# Shaping a minibinder for an Agricanvirus NadR/Ttd14 protein

The target is the NadR/Ttd14 AAA domain-containing protein from Agricanvirus.

Target sequence: MSEITVKVVGPIQAGKTAIASLLDNALRANGITAKIQSDSALSYLREAKNHVPTNVSVTIIDGTTDGVREFGNSDDVIPIRGRIMGIEVQPVKYTPAEATVVALADANAFAVYRREWLNNASMAVWVGDFHVESDAIDCANTLAEKYGTIADFLYKAGL

Starting binder sequence: MVRILKTEYGEIPYPVEEDWELLSYKVKPLTDPYNGKDYLQVHLKFLTPEGEIVKNRVQFDLN

Computed backbone of the complex, before any changes:
């Protein structure tokens, strides 16, 4: 039995709920009942399809998980509160509930973190998880350029 | 803003906006396989004033 998960992601107020509403409606119209995970009232979610913002842009990728951020926030959702020290990629054993840092040989995904110096301590703040290593590296390099810092791939250093 | 989470493992700072509400958290003590050092992995779930759920994951080093 195969499961398909559809996740609508984007910045706050980008129209995510309206798009999710449209997708839910289309699935039901075709005899497919999706499990809805939302803290909003279901009646509110189902009405949202009537209020799609102008200028919303949606990319649909058909295929395996290659090139798609599996989970994460947009760059501006989690506020920067410390001095940015770097962007890190960590190999992880990913499940829906966990993303434990593991040896590269055991990894099934790659997590990207923004490293901040905050309250006299070093703290890694999550950006997102990727199934494909090159996508995580591309994300990290993009963020490093954006913030004027370095991307760090310590798992490759041959410790 | 930075808030402090009081846990059985100590106080953990986390980044947040002033008007976000912390709904839940989970703290998991782990060991980094590359340097052998212990750290805390903190999973956070927030509710924004717009009614959106925002998730974060923070890793905080132990001494």
């Amino acid at each position: 039995m195969s499961e398909i998960t559809v996740k609508v992601v984007g910045p706050i107020q980008a129209g995510k709920t309206a798009i999710a509403s449209l997708l839910d409606n289309a699935l039901r119209a075709n005899g497919i009942t999706a499990k809805i995970q939302s803290d909003s009232a279901l009646s509110y979610l189902r009405e949202a399809k009537n209020h799609v913002p102008t200028n919303v842009s949606v990319t649909i990728i058909d295929g395996t998980t290659d090139g798609v951020r599996e989970f994460g926030n947009s760059d501006d959702v989690i506020p920067i509160r410390g001095r940015i020290m770097g962007i890190e990629v960590q190999p992880v054993k990913y499940t829906p509930a966990e993303a434990t840092v593991v040896a590269l040989a055991d990894a099934n995904a790659f997590a990207v973190y923004r490293r901040e110096w905050l309250n006299n301590a070093s703290m890694a703040v999550w950006v997102g998880d990727f199934h494909v290593e090159s996508d995580a590296i591309d994300c990290a390099n993009t963020l490093a350029e954006k913030y004027g810092t370095i991307a760090d791939f310590l798992y490759k250093a041959g410790l | 803003m930075v808030r402090i989470l009081k846990t059985e493992y100590g106080e953990i700072p986390y980044p947040v906006e002033e008007d976000w509400e912390l709904l839940s958290y989970k703290v998991k003590p782990l060991t980094d396989p590359y340097n052998g050092k212990d750290y805390l992995q903190v999973h956070l779930k927030f509710l924004t004033p717009e009614g959106e759920i925002v998730k974060n994951r923070v890793q905080f080093d132990l001494n």

All structures and outcomes here are computed predictions rather than measurements, and real binding may differ.

## The binder's fifth strand and the loop at Y34

Binder V2, in the first strand, rests against target R81 and L118, loop residue P33 against target V101 and V102, and fifth-strand F60 against target A121. Could V2E, P33E and F60V together weaken the interaction?

Yes, they are predicted to weaken it. E33 gains a backbone hydrogen bond with target V101 but sits near the negative target D106, E2 loses target R81, and V60 shifts to target M123. Repulsion and lost packing may both contribute. The starting design remains the template, the best design so far, on which each trial builds.

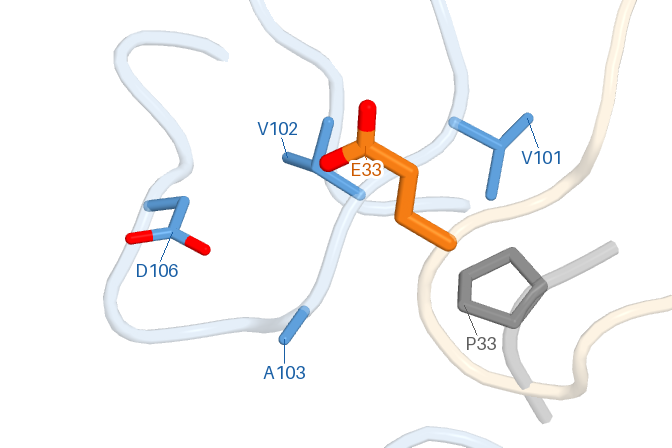
P33E beside target V101, V102 and D106, with the old side chain gray, the new one orange and target residues blue. Dashes in these pictures mark polar contacts in a single prediction; the text counts only contacts that most of the models share.

Binder L30 touches target T100, and V54 touches target V77. Binder R57 pairs its backbone with target W126, hydrogen-bonds to Y113 and forms a salt bridge with D129. What happens to affinity with L30Y, V54I and R57H?

Predicted affinity falls sharply. The binder cannot be placed reliably, so there are no new contacts to interpret. Losing the well-connected arginine is one plausible cause.

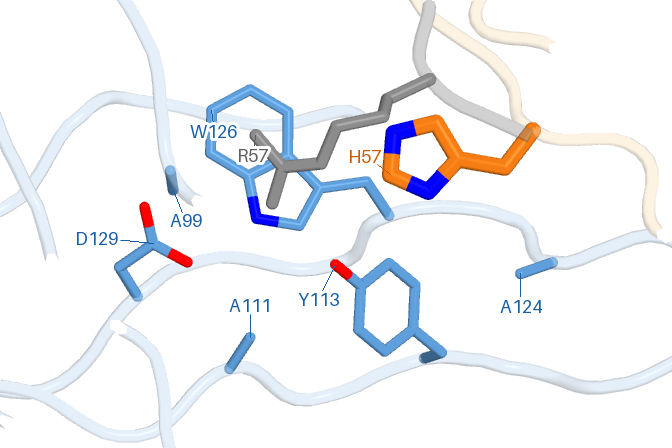
R57H with target Y113, W126 and D129.

Third-strand K28 forms a salt bridge with target E98. Binder Y34 nestles among target P91, V101, A103 and Y155, hydrogen-bonding to the backbone of V102 and L104. Do K28E and Y34F hurt or help binding?

They hurt, the prediction says. F34 keeps the ring contacts but, lacking a hydroxyl, loses the hydrogen bonds, while E28 faces the like charge of target E98. Either change could be responsible.

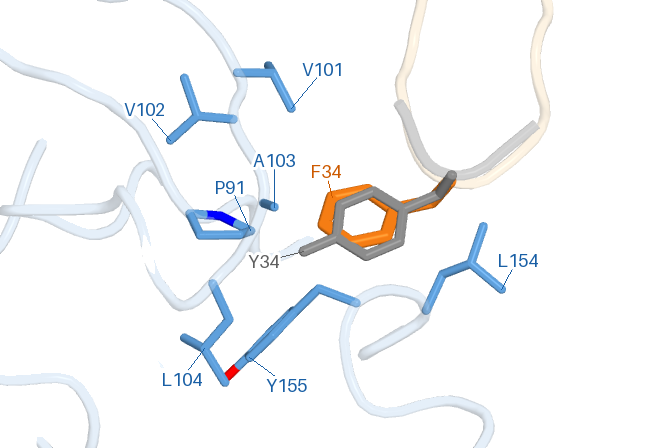
Y34F among target P91, V102, L104 and Y155.

Binder M1 and V16 only graze the area around target R81, while R57 bridges to target D129. Can you tell whether M1Y, V16S and R57H damage the interface?

Yes, binding is expected to suffer. Y1 leans on target R81 and the S16 backbone bonds to it. H57 keeps the hydrogen bonds to target Y113 and W126 but loses the salt bridge, suggesting that a short, mostly neutral histidine cannot stand in for arginine.

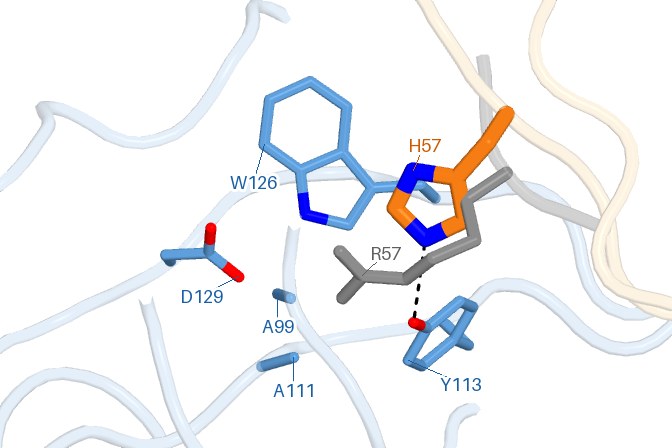
R57H beside target Y113, W126 and D129.

Second-strand P13 skims target N119 and M123, while fifth-strand V54 and V58 touch target V77 and M123 respectively. Could P13L, V54F and V58E weaken the interaction?

Yes, the modelled interaction weakens. F54 spreads over target I12, V77 and I78, and E58 forms a salt bridge with target R81. However, binder E17 loses its own bridge to that arginine and W20 loses target I78, so the new contacts may come at the expense of established ones.

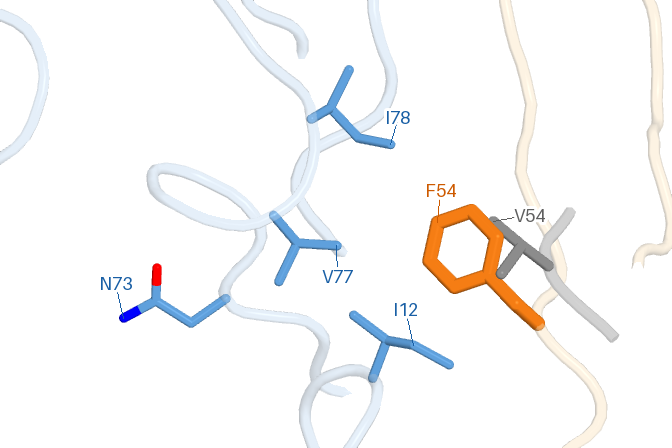
V54F with target I12, N73, V77 and I78.

Binder Y34 bonds to the target backbone at V102 and L104, and Q59 bonds to target Q90 and Y113. What happens to affinity when Y34V and Q59L are introduced?

Predicted affinity holds about steady, and the template is kept. V34 makes no lasting contact, while L59 lies against target Y113 and A124 and retains the backbone bond to A124. Either the tyrosine matters less than its contacts suggest, or the leucine compensates.

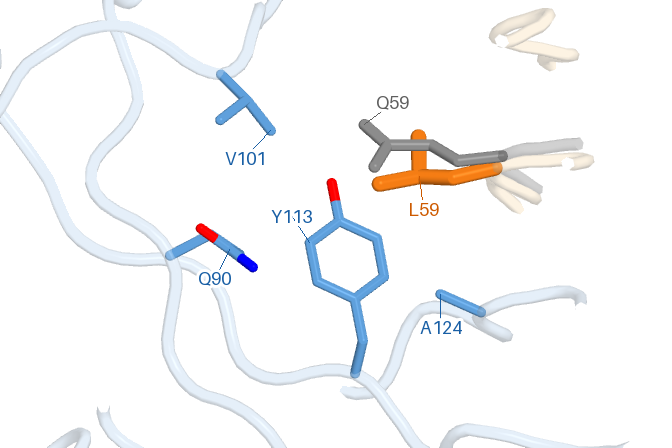
Q59L beside target Q90, Y113 and A124.

Binder P33 sits against target V101 and V102, and V54 against target V77. Would you say P33N and V54Y hurt or help?

They hurt predicted binding. N33 only brushes the target loop. Y54 reaches target I12 and I78 and hydrogen-bonds to N73, but leaves V77. An aromatic ring may be awkward at binder position 54, though losing proline's packing and rigidity could also explain the result.

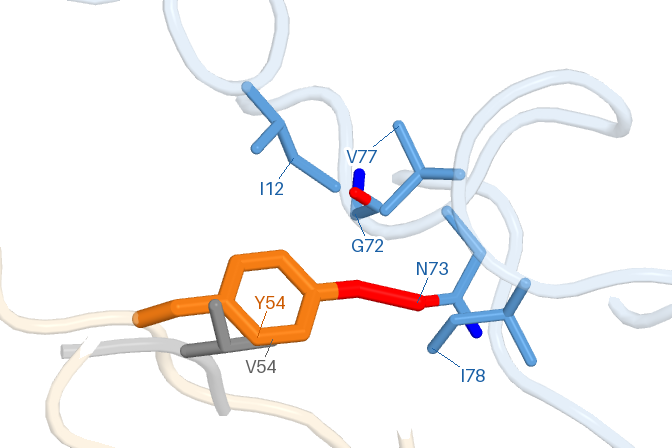
V54Y with target I12, N73, V77 and I78.

## The surfaces around target R81 and E98

Second-strand P15 fits against target I78, R81 and V125. In the fifth strand, E52 grazes target K16 and T17, and the K55 backbone bonds to target N73. Do P15Y, E52Y and K55W damage the interface?

Yes, computed binding suffers. W55 keeps the backbone bond and Y52 finds no stable partner. Y15 touches target R81 and M123 but leaves I78 and V125, where compact proline may fit better.

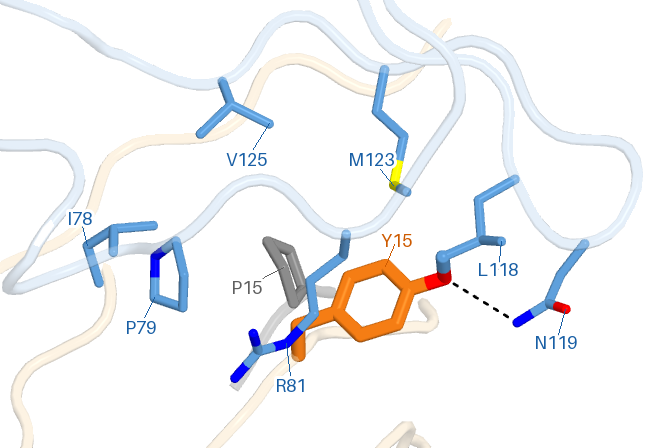
P15Y among target I78, R81, M123 and V125.

Binder V16 lightly touches target P79 and R81, and K28 pairs with target E98. Could V16T and K28E weaken the interaction?

Yes, weaker binding is predicted. The T16 backbone bonds to target R81, but E28 again puts a negative charge beside target E98. Both trials with this charge reversal fare worse, which makes it the likelier cause.

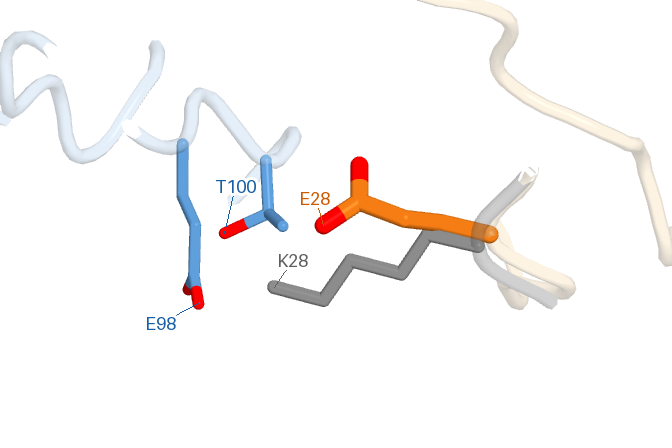
K28E beside target E98 and T100.

Third-strand L30 contacts target T100, and fifth-strand N56 contacts target I78. What happens to affinity with L30R and N56S?

Predicted affinity rises, and both mutations enter the template. R30 still touches target T100 and adds a salt bridge with E98, while S56 stays against target I78. Arginine's long, positively tipped chain plausibly explains the gain, although the two mutations are not tested apart.

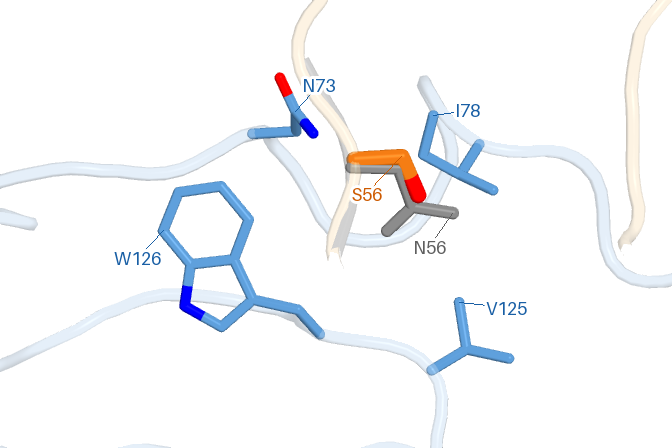
N56S with target N73, I78, V125 and W126.

Binder I12, in the second strand, has no lasting target contact, and K28 now shares target E98 with binder R30. Do I12T and K28A hurt or help?

They are predicted to hurt. Neither new residue holds on to the target, and the lysine's salt bridge is gone. Binder R30 apparently does not make K28 redundant, though I12T may contribute, since nearby binder P13 and P15 also lose contacts.

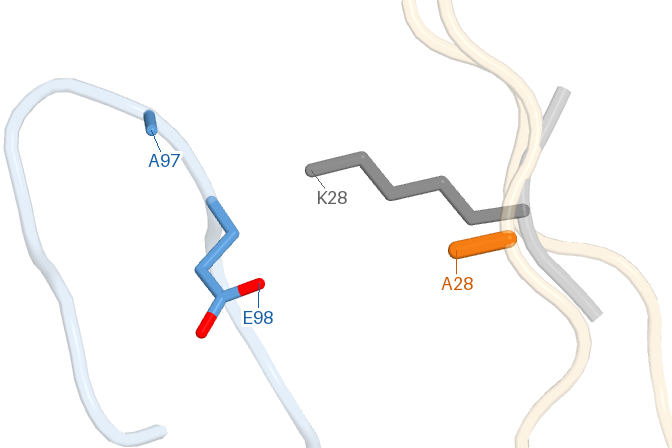
K28A beside target A97 and E98.

Binder M1 grazes target R81, and loop residue W20 covers target V77 and I78. Can you tell whether M1E and W20Q damage the interface?

Yes, binding is expected to suffer. The E1 backbone bonds to target R81, but Q20 makes no stable contact and binder E17 loses its salt bridge. Polar glutamine is probably a poor substitute for a broad ring on this hydrophobic patch.

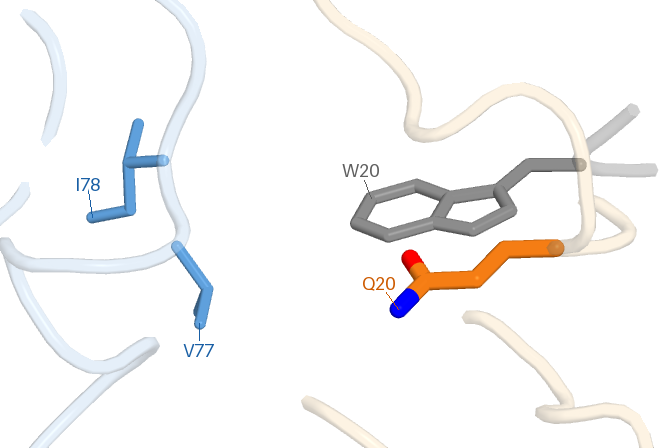
W20Q beside target V77 and I78.

Binder P15 rests on target I78, R81 and V125, and in this template E52 touches target I12. Could P15M and E52F weaken the interaction?

Yes, the predicted interaction weakens. F52 moves to target Y44, and M15 contacts target R81 and L118. Like tyrosine before it, methionine gives up target I78 and V125, again suggesting that proline's shape suits this spot.

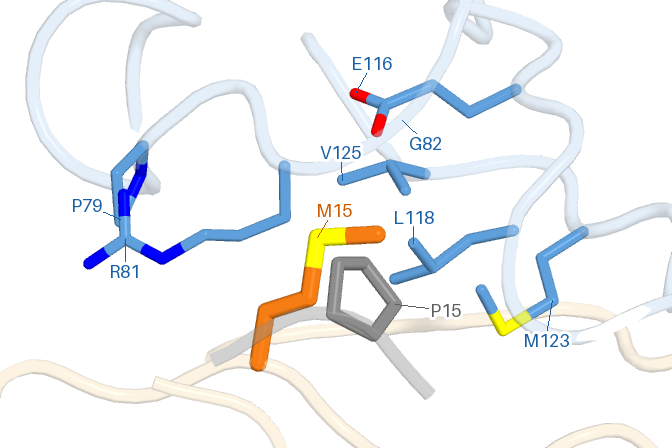
P15M among target R81, L118, M123 and V125.

## The strands facing target M123, L118 and A99

Fourth-strand Y39 brushes target V101, and fifth-strand V58 lies against target M123. What happens to affinity with Y39A and V58I?

Computed affinity falls. I58 keeps its partner and A39 loses touch with the target. Elsewhere, binder R30 loses its salt bridge and Y34 some of its packing. Binder Y39 may brace these neighbours, but the direct contacts do not explain the decline.

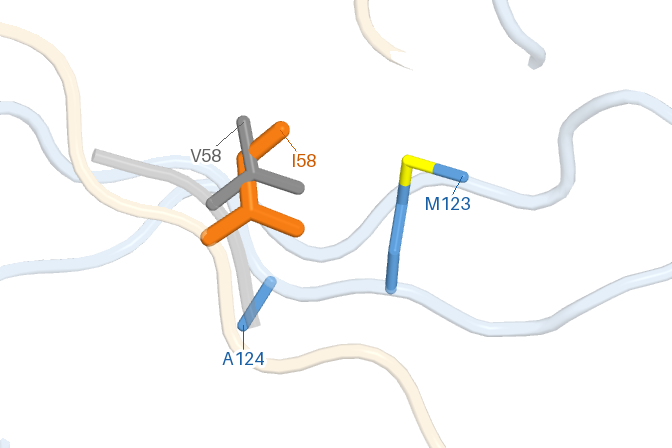
V58I beside target M123 and A124.

Binder M1 skims target R81, third-strand D32 has no stable partner, and F60 lies on target A121 and M123. Do M1G, D32N and F60M hurt or help?

They help predicted binding, and all three join the template. The G1 backbone bonds to target R81, N32 grazes target Q90, and M60 keeps the phenylalanine's partners. Binder N35 also gains target L154, and V58 gains target V125. A flexible methionine or the removal of a negative charge may let the surfaces settle together, but no single mutation can be credited.

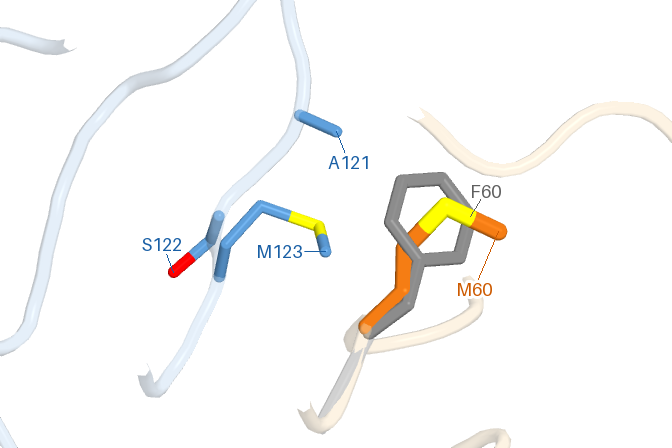
F60M with target A121, S122 and M123.

Binder Y39 still makes only glancing contact with target V101. Does Y39F alone damage the interface?

No, binding is predicted to hold, and the template keeps its tyrosine. F39 touches target V101 just as lightly. The hydroxyl seems dispensable, so any cost of the earlier alanine probably comes from losing the ring.

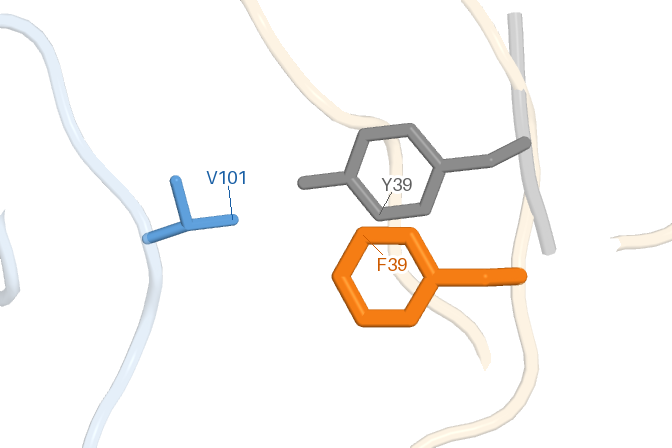
Y39F beside target V101.

Binder V16 sits at the fringe of target P79 and R81, while Q59 hydrogen-bonds to target Y113 and pairs backbones with A124. Could V16D and Q59W weaken the interaction?

Yes, and the predicted loss is large. The D16 backbone bonds to target R81. W59 contacts target Q90, V101, Y113 and A124 and keeps the backbone pairing, but loses the hydrogen bond to Y113. Leucine loses that bond too without a net penalty, so tryptophan's bulk or the new aspartate is a likelier cause.

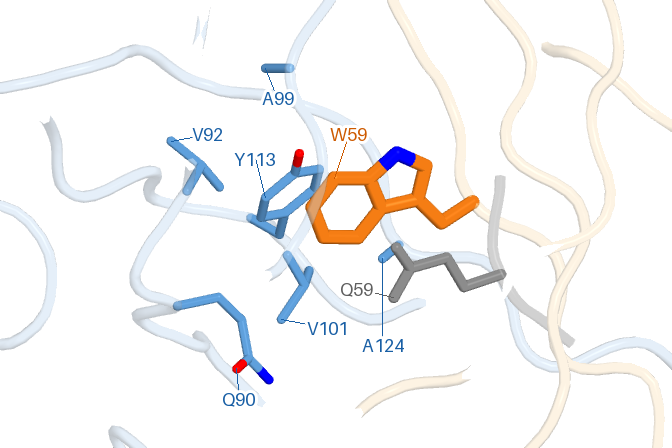
Q59W among target Q90, V101, Y113 and A124.

First-strand V2 leans on target R81 and L118. What happens to affinity when V2I is introduced?

Modelled affinity stays about level, and valine remains in the template. I2 touches the same residues, and binder P15 gains contact with target L118. The slightly larger hydrophobic side chain appears to fit without adding much.

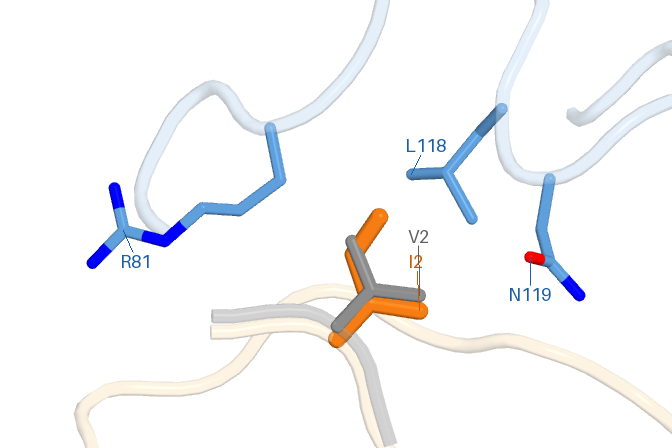
V2I with target R81, L118 and N119.

Fourth-strand H43 only just reaches target A99. Does H43Y hurt or help binding?

It helps, according to the prediction, and is carried forward. Y43 lies against target E98 and hydrogen-bonds to the backbone of A99. The longer side chain probably spans the gap better, outweighing the bonds that binder K26 and Q41 lose to the target backbone. Here the gain belongs to one mutation.

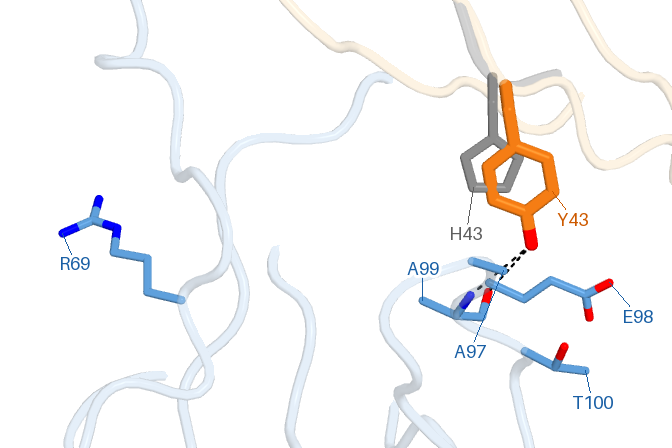
H43Y beside target A97, E98, A99 and T100.

## What this target wants from a binder

The best design overall carries M1G, L30R, D32N, H43Y, N56S and F60M. It is predicted to bind far better than the starting design, with a confidently modelled interface.

Final binder sequence: GVRILKTEYGEIPYPVEEDWELLSYKVKPRTNPYNGKDYLQVYLKFLTPEGEIVKSRVQMDLN

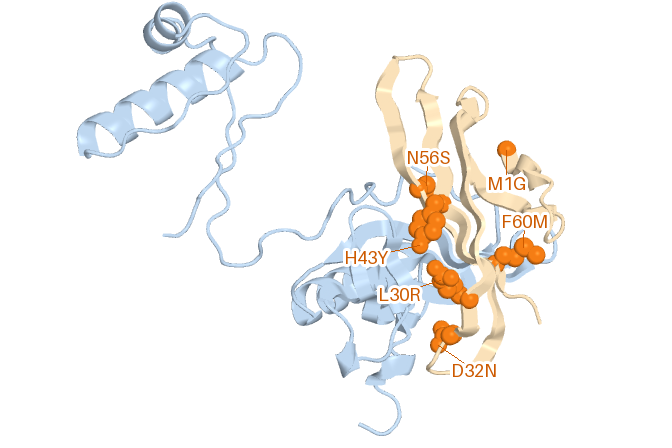
The whole final complex, with the target pale blue, the binder pale orange and side chains that differ from the start as orange spheres.

The predictions favor a binder strand that pairs its backbone with the target's, through R57, Q59 and D61 opposite target W126, A124 and S122. Along it, they favor arginine at 57 to reach target D129, a moderately sized residue at 59, and hydrophobic side chains at 58 and 60 against target M123.

Around target E98, they favor positive charges at binder positions 28 and 30, with tyrosine at 43, the only gain traced to a single mutation. Near target I78 and R81, they favor keeping the binder's compact P15, acidic E17 and aromatic W20, with valine or isoleucine at 2. Binder position 39 accepts either tyrosine or phenylalanine, while Y34 makes broad contact but may be replaceable.

The predictions disfavor designs with glutamate or alanine at binder position 28, histidine at 57, an acid near target D106, or bulkier residues at 15 and 54, and they strongly disfavor tryptophan at 59 combined with aspartate at 16. These cautions come from grouped mutations, so each remains an inference. Several of those designs gain contacts and still fare worse, so weigh any new contact against what it displaces.